The target is the NTP pyrophosphohydrolase MazG putative catalytic core domain-containing protein from Halobacteria.

Target sequence: MVLVPSDADRSGDVADRREASSVVFDRWMGKASENIDEWGVQDEETLLLAMQEELGELTQAVLEARAEGGDPARIGDELDDLGALLLQFHEAREVTQLAE

Starting minibinder sequence: LSAEEYDRFIDAYIRLLKEKLPDVFGDEEDPEIVELIDELRRVRSPEEWFRAKRKVIEVVRRRRREQ

All structures and binding outcomes here are computed predictions, not measurements.

Problem: Does the W49T and R64Y variant weaken or strengthen the binder's association with the target?

Solution: It weakens it greatly, by prediction. In the starting design, W49 on binder helix 4 rests against target M29 and E91, and R64 meets target A99. The variant cannot be placed reliably on the target. Threonine may be too small to replace the tryptophan ring, though either substitution could be responsible. The starting design remains the running best.

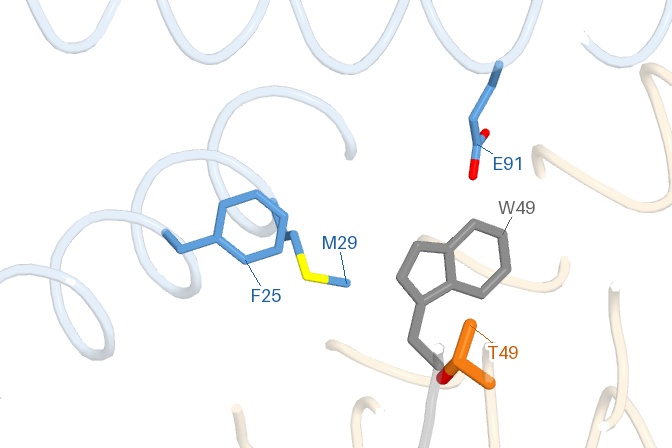
W49T near target F25, M29 and E91, with the old side chain in gray, the new one in orange and target residues in blue. Only one of the repeated predictions is pictured each time, with dashes for its possible hydrogen bonds; the text follows the consensus of the predictions, so the two can differ.

Problem: Is L21I tolerated without loss of affinity?

Solution: Yes, with predicted affinity about unchanged. L21 sits in a binder loop against target L98 and A99, and isoleucine keeps both contacts, probably because it is similarly sized and hydrophobic. Binder K53 stops packing against target E94 at no evident cost. The running best keeps L21.

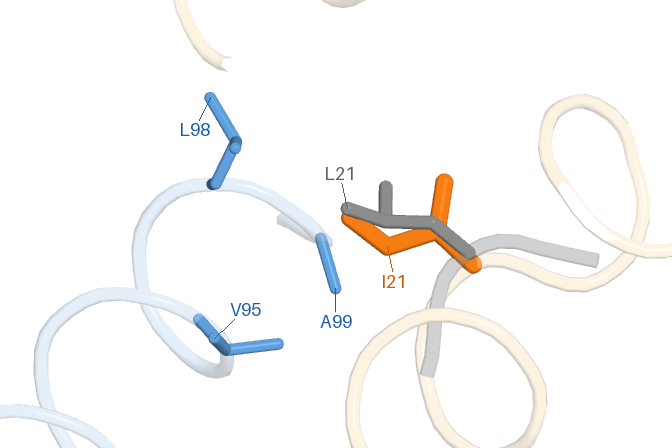
L21I beside target V95, L98 and A99.

Problem: Is binding better after K53Y, or not?

Solution: Not. It is predicted to be far worse. K53, on binder helix 4, forms salt bridges with target E91 and E94, and with tyrosine no dependable binding arrangement emerges. A neutral ring presumably cannot replace a positive charge between two acidic side chains. K53 stays.

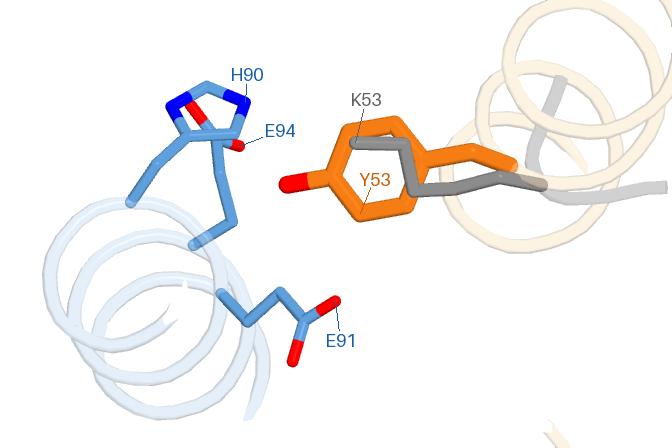
K53Y with target H90, E91 and E94.

Problem: Are Y13N, K53M and V60T worth making in the binder?

Solution: Probably not; binding is predicted to fall sharply. Y13 on binder helix 1 contacts target V95, while on helix 4, K53 pairs with target E91 and E94 and V60 meets target L98. The variant has no reliable placement and is dropped. It removes a charge and makes two packing positions more polar, and any of these changes could hurt.

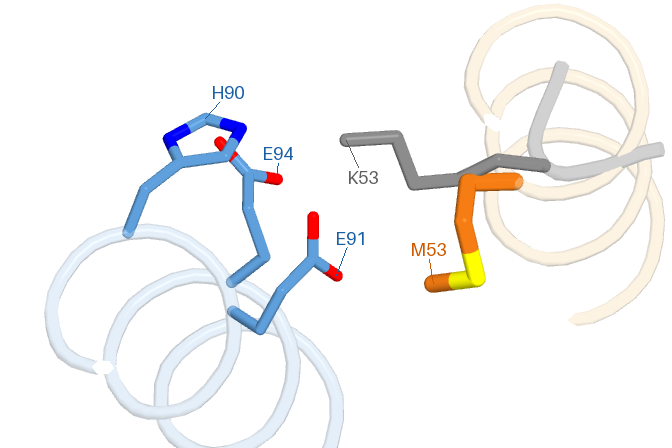
K53M near target H90, E91 and E94.

Problem: Is the E5D, E47R and R61L variant predicted to bind the target more strongly?

Solution: No, it appears to bind more weakly. E5 on binder helix 1 makes a backbone hydrogen bond to target S33, which the shorter aspartate only grazes. On helix 4, position 47 has no steady contact either way, and L61 packs against target L98, which R61 only brushed. The loss at position 5 may outweigh that gain, but it is not isolated. None is kept.

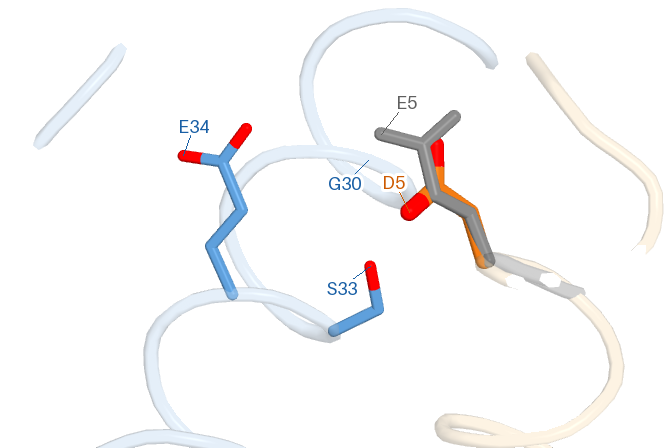
E5D beside target G30, S33 and E34.

Problem: Do L17V, L21F and V60K together weaken or strengthen the association?

Solution: They are predicted to weaken it severely. Binder L17, on helix 1, contacts target V95, loop residue L21 covers target L98 and A99, and binder V60 also meets L98. No trustworthy complex forms. Reshaping two side chains and adding a charge probably spoils the fit to this hydrophobic patch, and the running best stands.

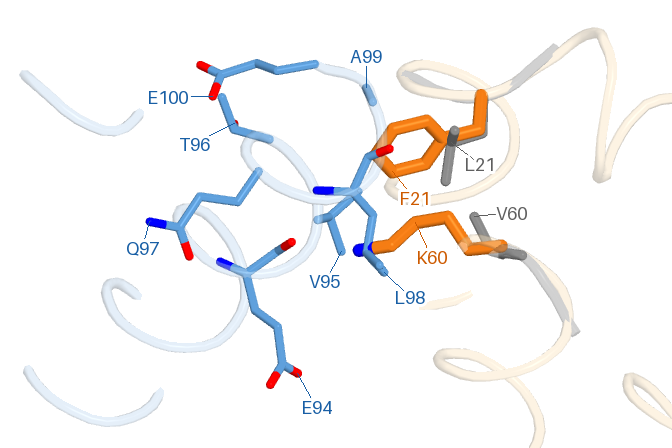
L21F and V60K, laid onto the earlier design's pose, with target residues E94 through E100.

Problem: Is L21Q tolerated without loss of affinity?

Solution: No, predicted affinity drops. The binder's loop leucine lies against target L98 and A99, whereas glutamine leaves the binder's placement uncertain. Since isoleucine is tolerated here, the likely problem is a polar amide facing nonpolar side chains. L21 stays.

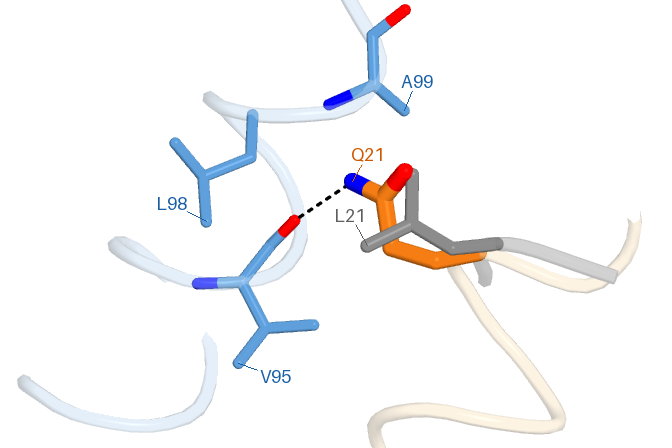
L21Q near target V95, L98 and A99.

Problem: Is binding better after F9S, Y13M and K20L, or not?

Solution: Not. Modelled binding is much worse. Along binder helix 1, F9 presses against target M29 and A32, while Y13 and K20 meet target V95. The variant finds no convincing position and is discarded. Trading a phenyl ring for small, polar serine is a plausible cause, but the other substitutions may contribute.

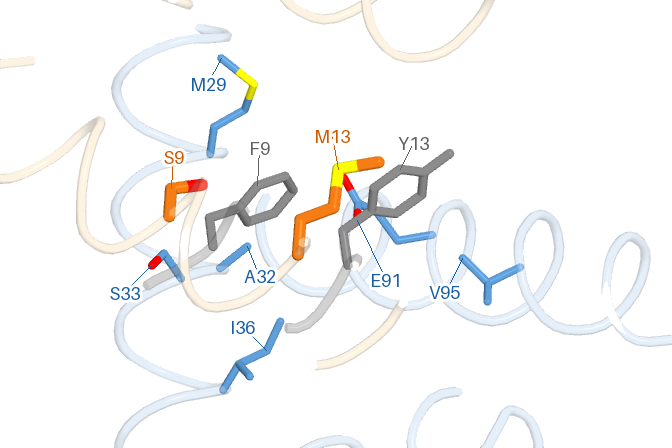
F9S and Y13M with target M29, A32, I36 and V95.

Problem: What about L1M, R8I and P46S for the binder: are they worth it?

Solution: Probably, yes. A large gain in binding is predicted. At the binder's N-terminus, M1 keeps leucine's backbone hydrogen bond to target D26 and its packing against M29 and G30. On helix 1, R8I gives up a hydrogen bond to target S33 and a salt bridge with D37, but lies against both and also reaches target I36. On helix 4, S46 loses proline's steady contact with target F25. Added hydrophobic contact may explain the gain, though no substitution is isolated. All three enter the running best.

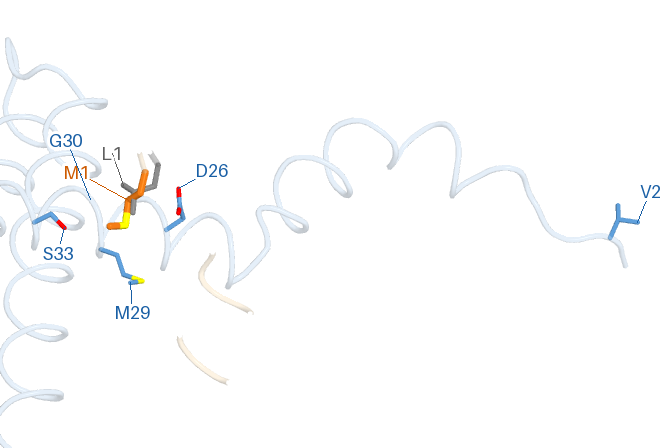
L1M with target D26, M29, G30 and S33.

Problem: Is the L21K and R61F variant predicted to bind more strongly?

Solution: No, it appears to bind far more weakly. Lysine in the binder loop keeps target A99 but loses L98. Binder F61, like the arginine before it, hardly reaches L98, while binder R64 gains a hydrogen bond to that residue's backbone. Lost hydrophobic packing at position 21 is the likelier cause, in line with L21Q. Neither substitution is kept.

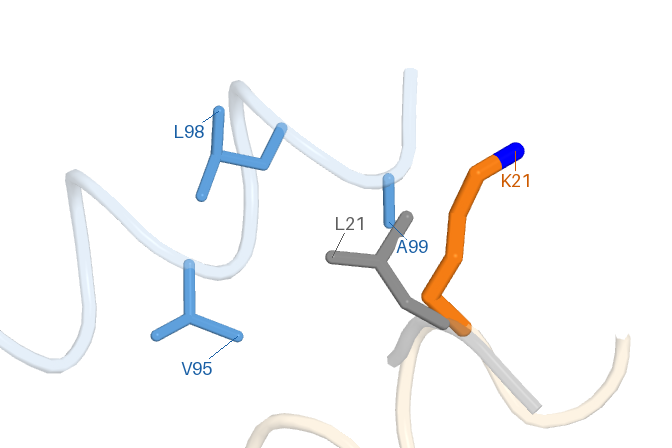
L21K beside target V95, L98 and A99.

Problem: Does L17F weaken or strengthen the association?

Solution: It weakens the predicted association. Phenylalanine still contacts target V95, but the packing along binder helix 1 changes: F9 and Y13 gain target I36, Y13 also gains target E91, E5 and I8 lose packing against target S33, and I8 loses I36. The larger ring may nudge the helix out of a better fit. L17 stays.

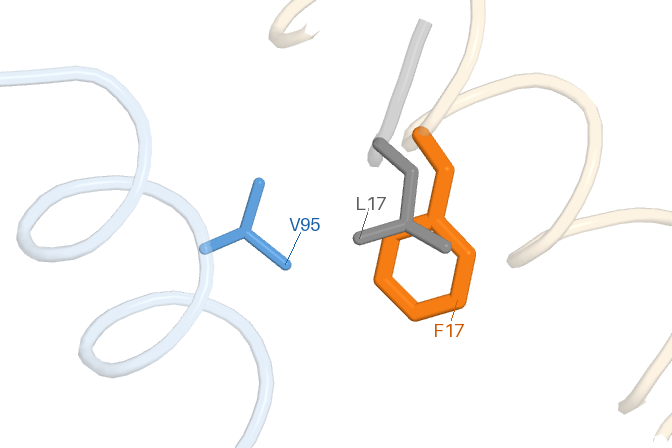
L17F next to target V95.

Problem: Are F9S, L17F and L21A tolerated without loss of affinity?

Solution: No, a large loss is predicted. Binder F9 normally meets target M29 and A32, L17 meets target V95, and L21 meets target L98 and A99. The variant has no credible bound arrangement and is set aside. L17F is already unfavorable alone, and shrinking two other hydrophobic side chains probably compounds the damage.

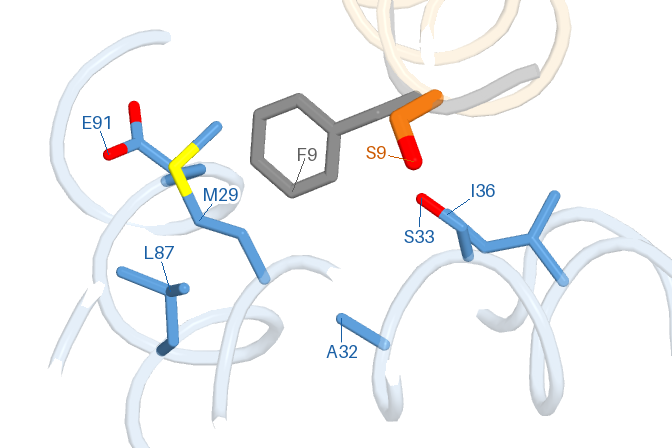
F9S, laid onto the earlier design's pose, near target M29, A32, S33 and I36.

Problem: Is binding better after E5Q and R15E, or not?

Solution: Better, yes, according to the prediction. Both lie on binder helix 1. Q5 keeps the backbone hydrogen bond and packing with target S33, but no longer puts a negative charge beside target E34. E15 contacts target V41 just as arginine did. Relief of charge repulsion is a reasonable explanation, although R15E may contribute. Both join the running best.

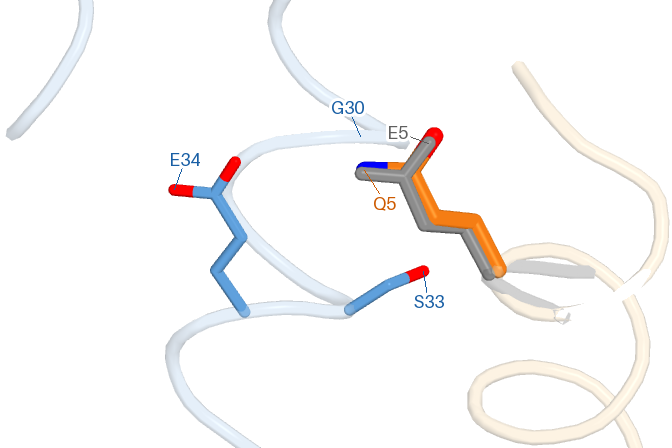
E5Q with target G30, S33 and E34.

Problem: Is W49N worth making in the binder?

Solution: Probably not; binding is predicted to fall. The tryptophan spans target M29 and E91, while asparagine scarcely reaches M29. Binder F50 also loses target F25, and K53 loses its salt bridge and packing with target E94. New contacts from binder M1 to target D26 and binder Y13 to target E91 apparently do not compensate. The large ring seems to help seat helix 4, and it stays.

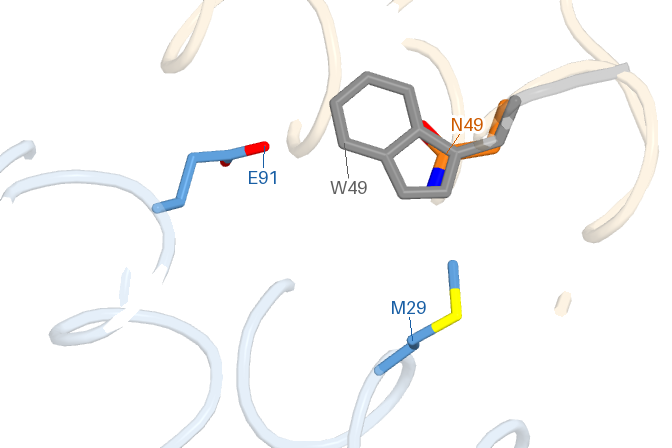
W49N near target M29 and E91.

Problem: Is the L17K, R61M and R64M variant predicted to bind more strongly?

Solution: No, it appears to bind much more weakly. In the running best, L17 contacts target V95, R61 skims target L98, and R64 hydrogen-bonds to the backbone of target A99. The variant cannot be positioned with confidence and is dropped. A charge facing V95 is a likely liability, though losing the hydrogen bond could also matter.

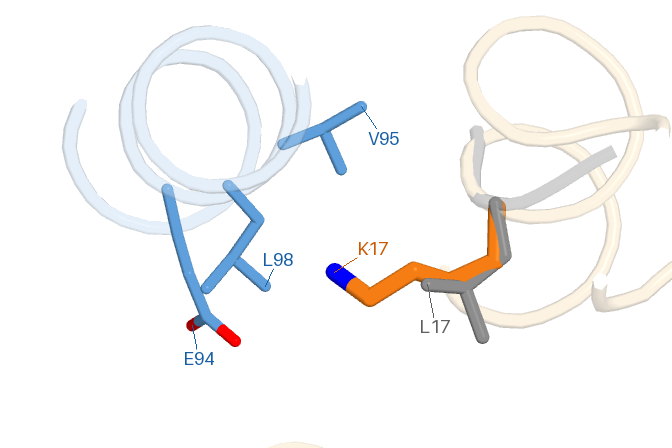
L17K with target E94, V95 and L98.

Problem: Do Q5E, I8E and S46L weaken or strengthen the association?

Solution: They weaken it greatly in the prediction. Binder E5 again sits near acidic target E34, and binder E8 loses target I36 while approaching acidic D37. Binder S46, which contacts target F25 in the running best, becomes a leucine that meets target S22 and M29 instead, and binder F50 loses F25. Repulsion and disturbed packing may both contribute. None is kept.

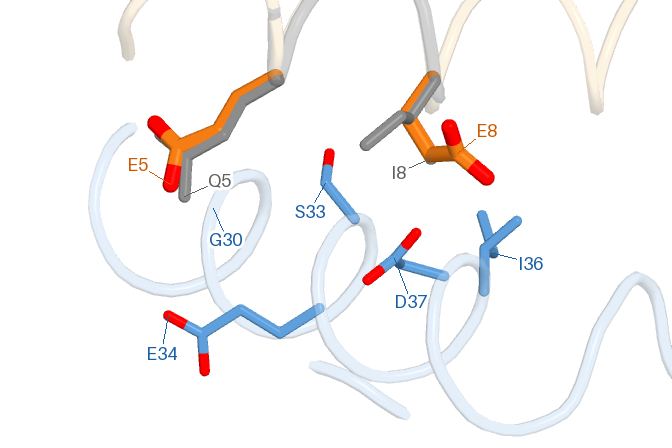
I8E and Q5E beside target S33, E34, I36 and D37.

Problem: Are K53R and R61S tolerated without loss of affinity?

Solution: No, computed affinity falls steeply. Binder R53 retains the salt bridges with target E91 and E94 and adds a hydrogen bond to H90, though lysine's packing against E94 is gone. Position 61 still only grazes target L98, and binder M1 gains contact with target D26. These contacts do not explain so large a loss. The running best is unchanged.

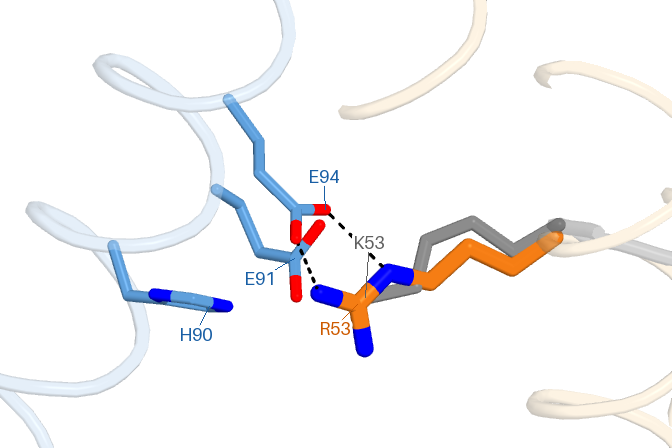
K53R near target H90, E91 and E94.

Problem: Is binding better after A12G, or not?

Solution: Better, yes, as modelled. A12 on binder helix 1 rests against target I36, whereas glycine loses that contact and only brushes target V41. Removing the methyl group might let the helix settle more comfortably, but the contacts offer no clear reason. A12G enters the running best.

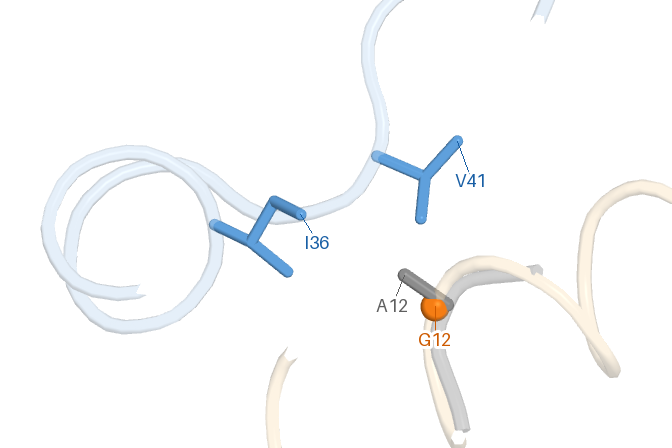
A12G with target I36 and V41.

Problem: What about M1L and I8R: are they worth it?

Solution: Probably not; a steep fall in binding is predicted. Binder L1 lies against target D26, M29 and G30 but lacks the backbone hydrogen bond to D26. Binder R8 regains its salt bridge with target D37 but loses packing against S33 and I36. This reversal suggests that M1, I8 or both drive much of the earlier gain, and both stay.

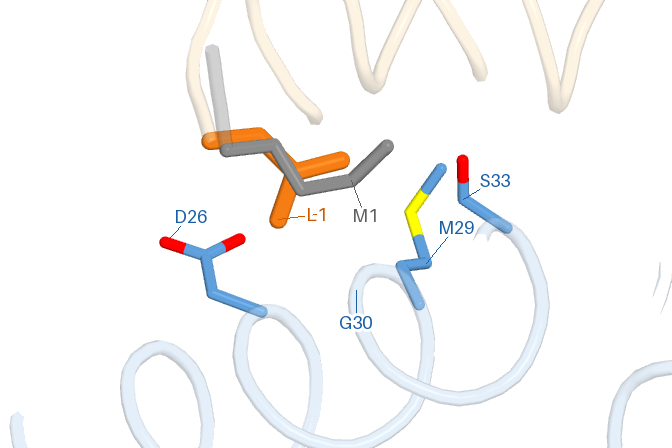
M1L beside target D26, M29, G30 and S33.

The best design overall carries L1M, E5Q, R8I, A12G, R15E and P46S. It is predicted to bind far better than the starting design, with a confidently modelled interface.

Final sequence: MSAEQYDIFIDGYIELLKEKLPDVFGDEEDPEIVELIDELRRVRSSEEWFRAKRKVIEVVRRRRREQ

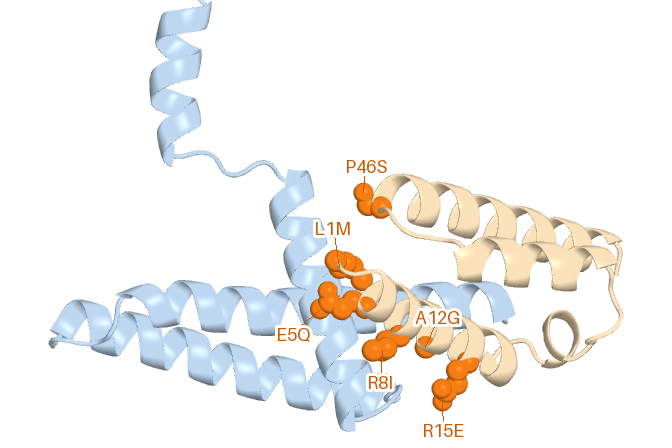
The final complex, with the target in pale blue, the binder in pale orange and side chains that differ from the start as orange spheres.

Against this target, the predictions favor a largely hydrophobic face built from binder helices 1 and 4. Aromatic F9, W49 and F50 cover the region of target F25, M29 and A32. Binder Y13, L16, L17 and K20 gather around target V95, while L21, I57 and V60 cover target L98. Leucine is preferred to phenylalanine at position 17, and either leucine or isoleucine suits position 21. Binder K53 supplies a positive charge for target E91 and E94.

Toward the binder's N-terminus, the predictions favor M1 together with I8, neutral Q5 together with E15, and glycine at position 12. They argue against shrinking W49, putting polar side chains opposite target V95 and L98, removing the charge at position 53, and placing acidic residues beside target E34 and D37, although several of these lessons rest on combined substitutions.